The target is a DUF5615 domain-containing protein from unclassified Halobacteriales.

Target sequence: MTSELRILCDRSADQRFVDTFERTGWITVIRVEDVLPADAPDRDISEFAEQHDWIVFTEDSDFLNHDHRRGLVRYHPLDNPSPGTVVDALRAIAEAFDDHRDIEQRVPGDWV

Starting minibinder sequence: MSERERRRRVLRDAYLEVYAPMLFFFKGNISLGDIERFIRNLLRLLRRDAGLSPEAAERLFVARAEAVAGEDEAEYRDEVLERARRVFRAQ

Here is the predicted structure of the unmutated complex.
Amino acid sequence: MTSELRILCDRSADQRFVDTFERTGWITVIRVEDVLPADAPDRDISEFAEQHDWIVFTEDSDFLNHDHRRGLVRYHPLDNPSPGTVVDALRAIAEAFDDHRDIEQRVPGDWV
Amino acid sequence: MSERERRRRVLRDAYLEVYAPMLFFFKGNISLGDIERFIRNLLRLLRRDAGLSPEAAERLFVARAEAVAGEDEAEYRDEVLERARRVFRAQ
Repeated sequence: MTSELRILCDRSADQRFVDTFERTGWITVIRVEDVLPADAPDRDISEFAEQHDWIVFTEDSDFLNHDHRRGLVRYHPLDNPSPGTVVDALRAIAEAFDDHRDIEQRVPGDWV
Repeated sequence: MSERERRRRVLRDAYLEVYAPMLFFFKGNISLGDIERFIRNLLRLLRRDAGLSPEAAERLFVARAEAVAGEDEAEYRDEVLERARRVFRAQ
């Protein structure tokens, strides 16, 4: 498998998912907090991700998630999904979408 | 080309594609101290995941920043590059 998923983890994403994505060979992951000031406007972050084809990964339905329309994957902390299950869902999503900019999905959801 | 070499190139390009454009996209909203912090983070990732020397990382970052900066951003670009040199050459 040679496809690559580029994931930008929003500040709310649990570190256990970030750690697992870093170990996943077909995922490139960057945390927002590593590349932006703490007070960067959420809308500008969303616009950057869309312009550069990064998929935002986030914990919930915060402001960024409500306004971000293309390239979004969310999880609910109360579902308490394992990182491995989330990666399996991401694989299925990446294979299902020809244009990753069209992704707007909840994981694990019905993907696994 | 080996899968390891391919992975290194993919990560190198992905990090440069984020870090250099972000510094210009958020021009005016980033302090000069934050510029150095972001460049230190970039160097750490390029060394860890792409195996680049600080000298090679500097050359690639400079090239990417010059490609991203618009005509009206030359003064800001020069400030970013000065801060970057401090970080890359402190190794």

Every structure and binding effect described here is computed, so each is a plausible estimate and none is a measurement.

## Variant 1: P21F/D34M

In the starting binder, the first parent, P21 on helix 1 rests against target F48 and H52, while D34 on helix 2 has no steady partner. Swapping in phenylalanine and methionine, respectively, is predicted to weaken binding. The variant cannot be placed reliably on the target. A phenyl ring may be too bulky at position 21, though either swap could be responsible.

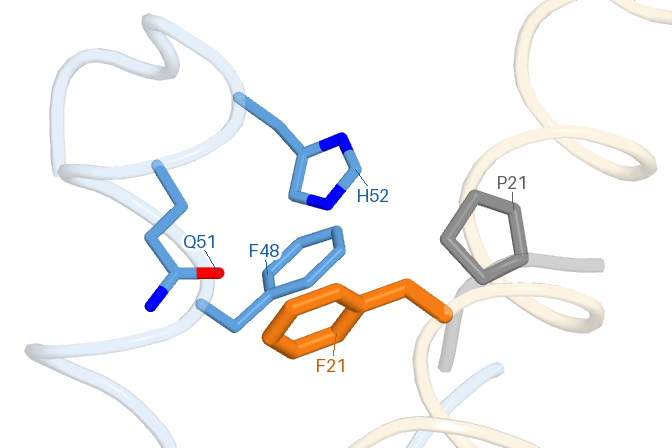
P21F beside target F48, Q51 and H52, with the old side chain gray, the new one orange and target residues blue. In every panel, a dashed line is a polar contact in that particular model; the text counts only contacts that most of the models share.

## Variant 2: V18L/Y19F

On helix 1, V18 sits among target I30, V35, F48 and W54, and Y19 touches target V35. With leucine and phenylalanine, the modelled interface improves greatly, and this variant becomes the parent.

Both positions keep their partners. Elsewhere, binder A14 reaches target R6, binder F38 meets target D34, and binder R37 hydrogen-bonds to the backbone of target E33. Leucine may fill the hydrophobic patch better, and losing the tyrosine hydroxyl may spare the cost of burying a polar group. Their contributions cannot be separated.

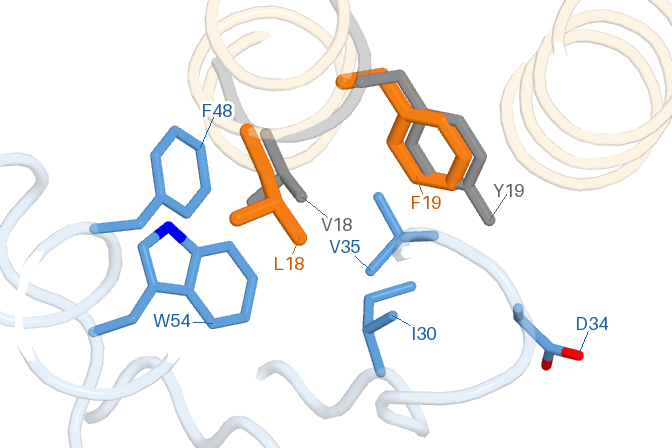
V18L/Y19F among target I30, D34, V35, F48 and W54.

## Variant 3: F19L/F26S

Two helix 1 rings are replaced: F19, which touches target V35, and F26, which spans target L36, P37, A40, D44 and F48. The pair is predicted to destabilize the complex severely, leaving no dependable pose. Small, polar serine probably cannot cover the broad surface under binder F26, although the leucine may also contribute.

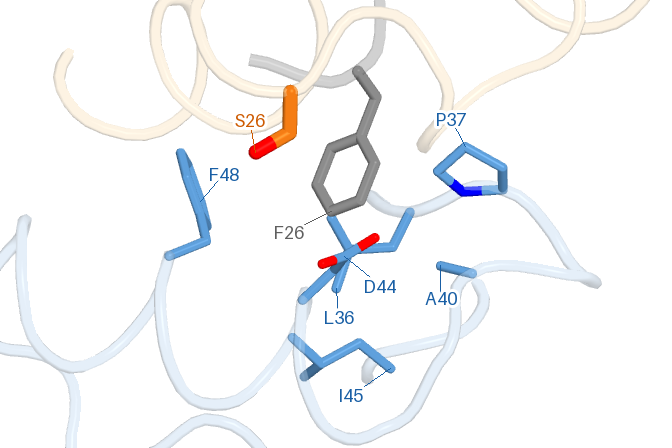
F26S, overlaid on the parent's pose, near target L36, P37, A40, D44 and F48.

## Variant 4: L18S/P21L

Serine replaces binder L18 in the patch of target I30, V35, F48 and W54, and leucine replaces binder P21 beside target F48 and H52. Predicted binding weakens sharply, and the binder's placement becomes uncertain. Serine would leave the hydrophobic patch underfilled, while leucine may crowd a spot that suits compact proline.

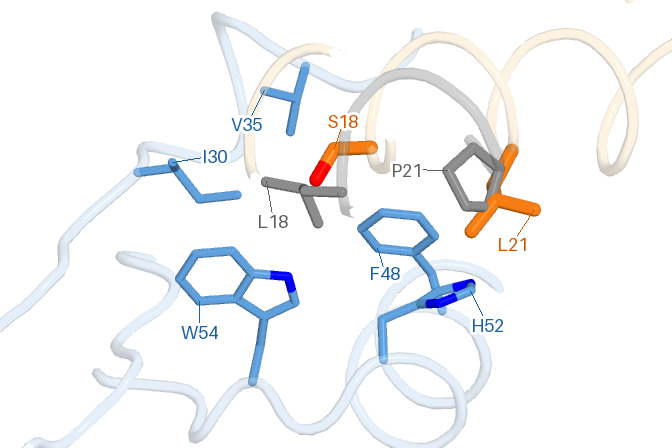
L18S/P21L with target I30, V35, F48, H52 and W54.

## Variant 5: A14I/F25Y

Both swaps enlarge helix 1 residues. A14 lies against target R6, T28 and W54, and F25 against target D44, E47 and F48. The modelled interface deteriorates badly, with no trustworthy arrangement to inspect. Branched isoleucine may fit poorly at position 14, or the added hydroxyl may be awkward at position 25.

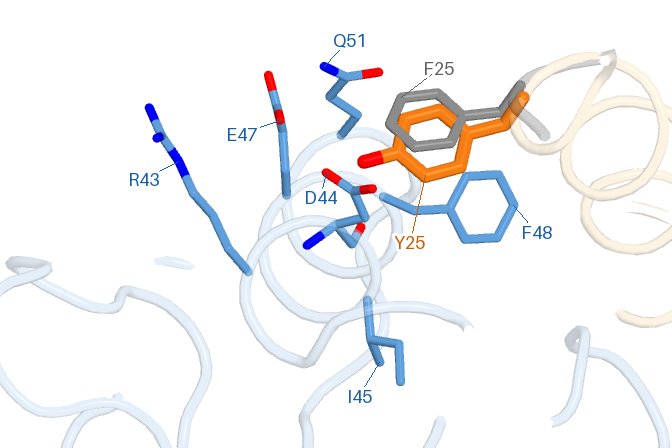
F25Y, laid onto the parent's pose, near target D44, E47, F48 and Q51.

## Variant 6: P21Q/R37E

Binder P21, next to target F48 and H52, becomes glutamine. R37 on helix 2, which hydrogen-bonds to the backbone of target E33, becomes glutamate. Together they are predicted to weaken binding greatly.

Q21 keeps both neighbours and adds a hydrogen bond to target H52, but E37 has no steady contact. Binder A14 also loses target R6, and binder F26 loses target F48. Glutamate cannot donate arginine's hydrogen bond and may be repelled by target E33 and D34, plausibly outweighing the new bond.

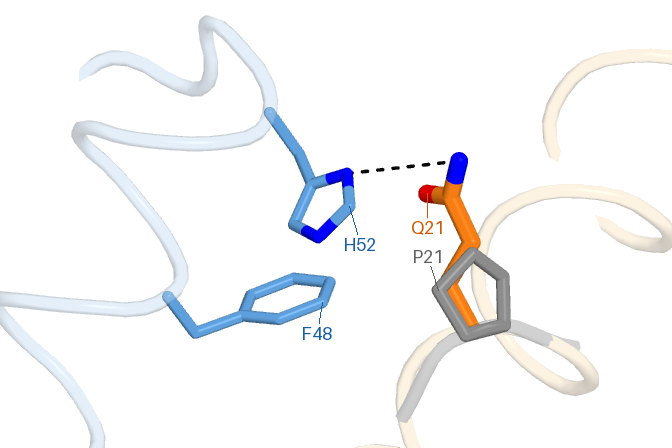
P21Q beside target F48 and H52.

## Variant 7: A14L/F26R

Leucine replaces binder A14 against target R6, T28 and W54, and arginine replaces binder F26 on the surface around target L36 and P37. The complex is predicted to be far less stable.

L14 touches only target W54, and R26 finds no lasting partner. Binder E17 loses its salt bridge to target R6, and binder P21 leaves target F48 and H52. On helix 2, N41 gains contacts with target E33 and D34, but R44 approaches the like charge of target R31. The binder appears to shift, perhaps from bulk at position 14, charge at position 26, or both.

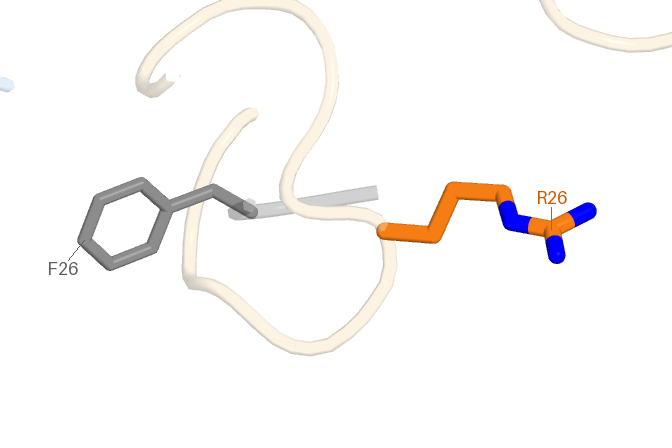
F26R, with the parent laid onto the variant's pose and no target residue close enough to draw.

## Variant 8: N41K

N41 on helix 2 hydrogen-bonds to the backbone of target D34. Lysine here leaves predicted binding essentially unchanged, and the parent stays.

K41 forms a salt bridge with target D34 and a hydrogen bond to the backbone of target E33. Meanwhile, binder R37 loses its own bond to that backbone, and binder Y15 loses target I30. The gains and losses seem to cancel.

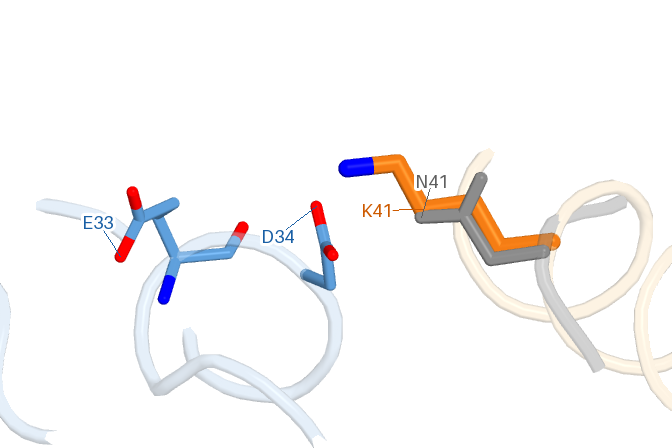
N41K beside target E33 and D34.

## Variant 9: N29R

N29, in the binder loop after helix 1, only grazes target P37 and D39. Arginine is predicted to strengthen binding, and the swap is carried forward.

R29 forms a salt bridge with target D44, although binder F26 loses contact with target F48. The long, positive side chain probably turns an underused position into a useful match for this acidic part of the target.

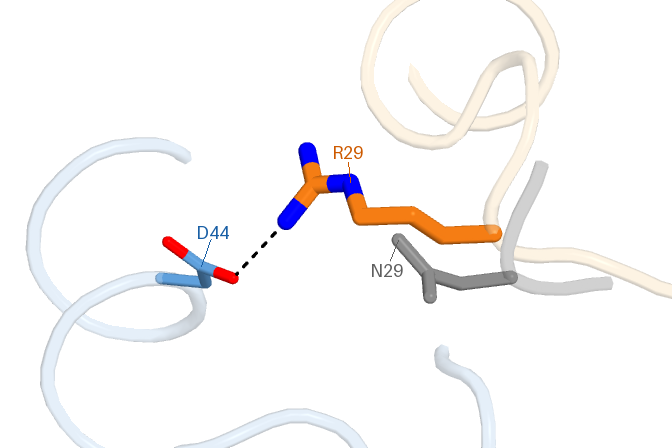
N29R with target D44.

## Variant 10: A14N/F38A

In the new parent, A14 touches target R6 and W54, and F38 on helix 2 lies along target D34, V35, L36 and P37. Asparagine at 14 with alanine at 38 is predicted to stabilize the complex, making this the parent.

N14 rests against target R6 and T28 and hydrogen-bonds to the latter, while binder A38 scarcely reaches the target. Binder V10, Y15 and M22 gain contacts with target E4, T28 and L36, respectively. Asparagine may suit this partly polar site, and removing the ring may let helix 1 settle closer. Neither swap is tested alone.

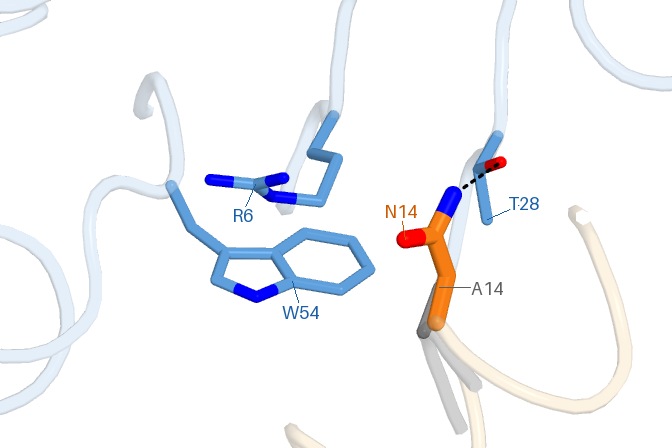
A14N near target R6, T28 and W54.

## Variant 11: L18I/F19G

Binder L18, among target I30, V35, F48 and W54, becomes its isomer isoleucine. Binder F19, against target D34 and V35, becomes glycine. A large loss of binding is predicted, and no clear pose emerges. Glycine removes the side chain and tends to loosen helices, while isoleucine's branching near the backbone could also disturb the fit.

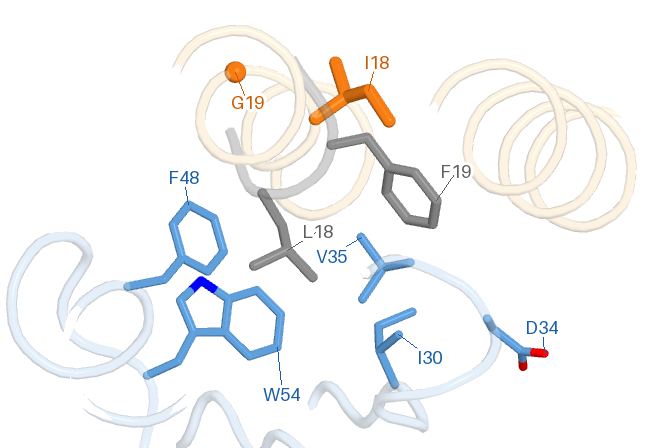
L18I/F19G, overlaid on the parent's pose, with target I30, D34, V35, F48 and W54.

## Variant 12: D34P/R48P

Two helix 2 residues become proline. Binder D34 touches target P37, hydrogen-bonds to the backbone of target A38 and sits near the like charge of target D39. Binder R48 forms a salt bridge with target E22.

The swaps are predicted to destabilize the complex greatly, and the docking is unresolved. Proline cannot reproduce those polar contacts, and because it lacks a backbone amide hydrogen, it may also distort the helix.

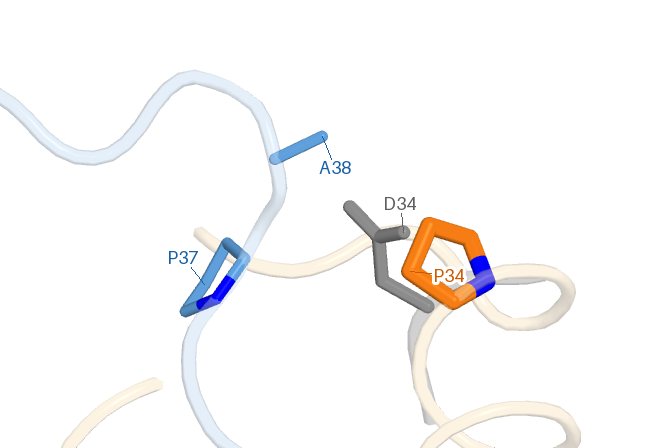
D34P, placed in the parent's pose, beside target P37 and A38.

## Variant 13: L18F/R29L

Phenylalanine replaces binder L18 against target I30, V35, F48 and W54, and leucine replaces binder R29, the salt-bridge partner of target D44. The modelled interface deteriorates sharply, and the binder has no convincing placement. Leucine cannot pair with the aspartate, but this variant alone cannot distinguish that loss from an effect of the larger ring.

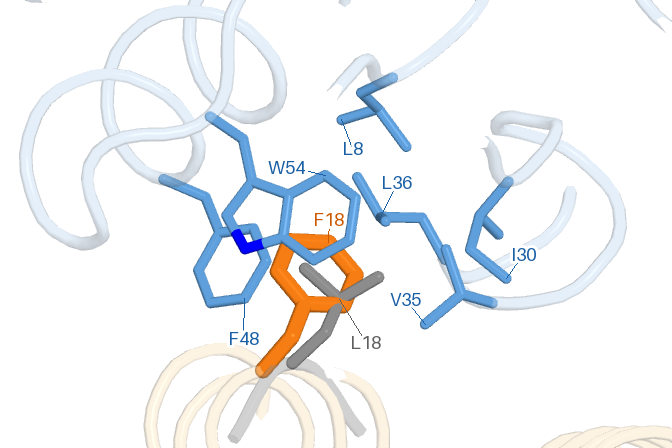
L18F, overlaid on the parent's pose, among target L8, I30, V35, L36, F48 and W54.

## Variant 14: L18F

The same swap in the patch of target I30, V35, F48 and W54 now comes alone, with binder R29 intact. Predicted binding stays about level, so the parent keeps leucine.

F18 retains those partners and also reaches target L8 and L36, while binder R37 gains a hydrogen bond to the backbone of target D34. The patch seems to accept the ring without rewarding it. That points to R29L, alone or combined with the ring, as the problem in variant 13.

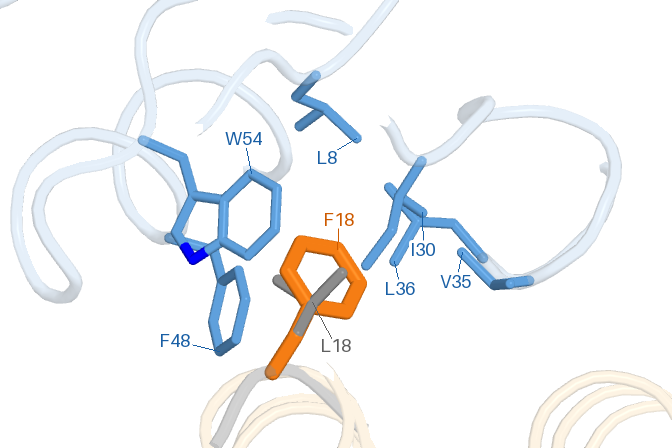
L18F among target L8, I30, V35, L36, F48 and W54.

## Variant 15: N14L/N41G

Binder N14 touches target R6 and hydrogen-bonds to target T28, while binder N41 lies against target D34 and bonds to its backbone. Swapping them for leucine and glycine is predicted to weaken binding severely. No reliable pose remains. Both side-chain hydrogen bonds become impossible, and glycine may loosen helix 2, so the cost could come from either site.

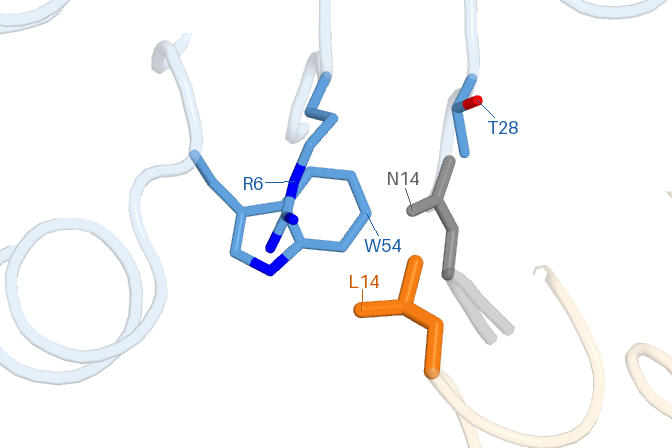
N14L near target R6, T28 and W54.

## Variant 16: F19I

Binder F19, lying against target D34 and V35, becomes isoleucine. The predicted stability of the complex hardly moves, and the swap is not kept.

I19 still touches target V35. Binder N14 gains target W54 and binder R37 bonds to the backbone of target D34, while binder V10 and L18 lose target E4 and V35, respectively. A sizeable hydrophobic side chain appears sufficient here, even without a ring.

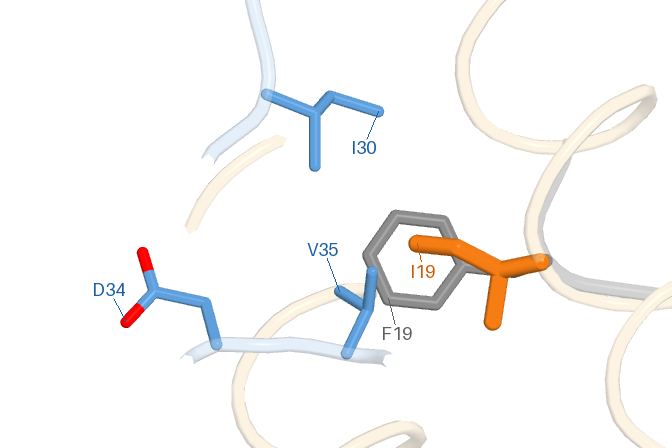
F19I beside target I30, D34 and V35.

## Variant 17: L18W/F26K

Tryptophan replaces binder L18 in the hydrophobic patch, and lysine replaces binder F26 against target L36, P37, A40 and D44. Binding is predicted to be much weaker, with the binder's position left in doubt. Tryptophan may exceed the room that accommodates phenylalanine, and flexible, charged lysine is probably a poor substitute for a flat nonpolar ring.

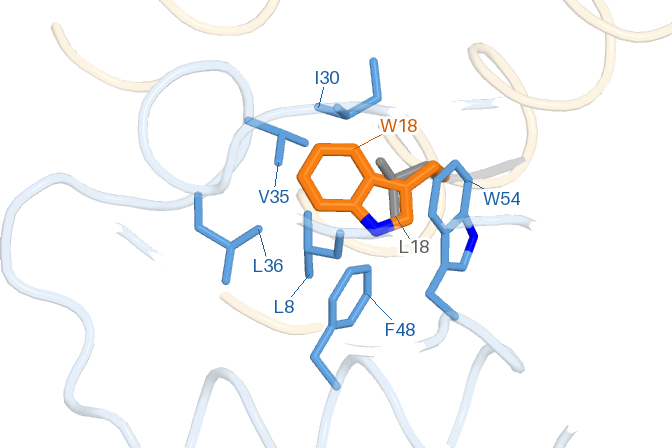
L18W, laid onto the parent's pose, among target L8, I30, V35, L36, F48 and W54.

## Variant 18: M22Y/D34R

M22 on helix 1 nestles between target V35, L36 and F48, and binder D34 contacts target P37 and A38, close to target D39. With tyrosine and arginine in their places, the modelled interface deteriorates greatly, and no pose is credible. A rigid, polar-tipped ring may not fit where methionine bends. Arginine could in principle relieve the repulsion from target D39, but no benefit is visible in this pairing.

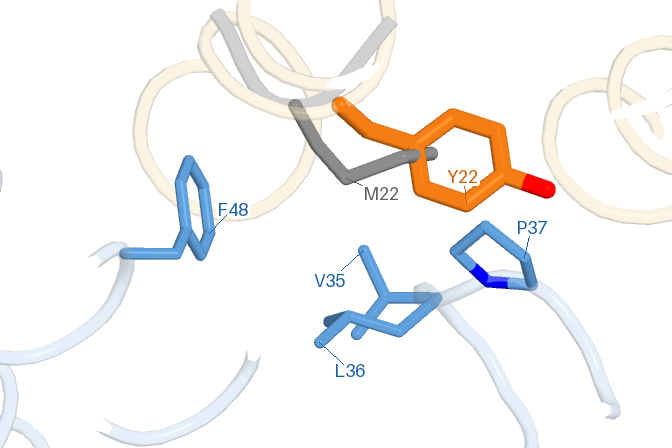
M22Y, overlaid on the parent's pose, near target V35, L36, P37 and F48.

## The resulting design

The best design overall is variant 10, which carries A14N/V18L/Y19F/N29R/F38A relative to the start. It is predicted to bind far more strongly than the starting binder, and its interface is modelled with confidence.

Final sequence: MSERERRRRVLRDNYLELFAPMLFFFKGRISLGDIERAIRNLLRLLRRDAGLSPEAAERLFVARAEAVAGEDEAEYRDEVLERARRVFRAQ

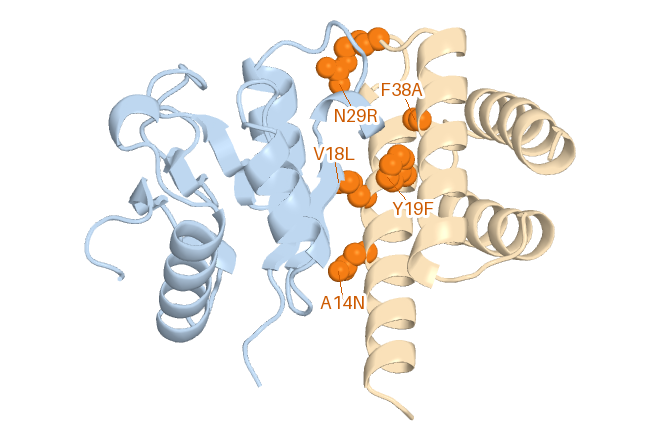
The whole final complex, with the target pale blue, the binder pale orange and side chains that differ from the start as orange spheres.

## What this target wants from a binder

The predictions favor a hydrophobic face on helix 1, laid across target I30, V35, L36, F48 and W54. Binder position 18 takes leucine or phenylalanine, and position 19 phenylalanine or isoleucine. Compact P21, flexible M22 and aromatic F25 and F26 complete that face. These four are best kept, although their replacements all come paired with other swaps.

Around this core, the predictions favor polar and positive side chains. The clearest case is binder R29, paired with target D44. Asparagine at binder position 14, bonded to target T28, is favored together with alanine at 38. On helix 2, R37 and N41 bond to the target backbone, while R44 and R48 pair with target D34 and E22.

The changes to avoid, all inferred from paired swaps, are bulky hydrophobic residues at 14, serine or tryptophan at 18, larger residues at 21, polar or charged residues at 26, loss of arginine at 29 or 37, and new glycines or prolines in the helices. Extra contacts alone are a poor guide, since N41K and L18F each add some without improving predicted binding.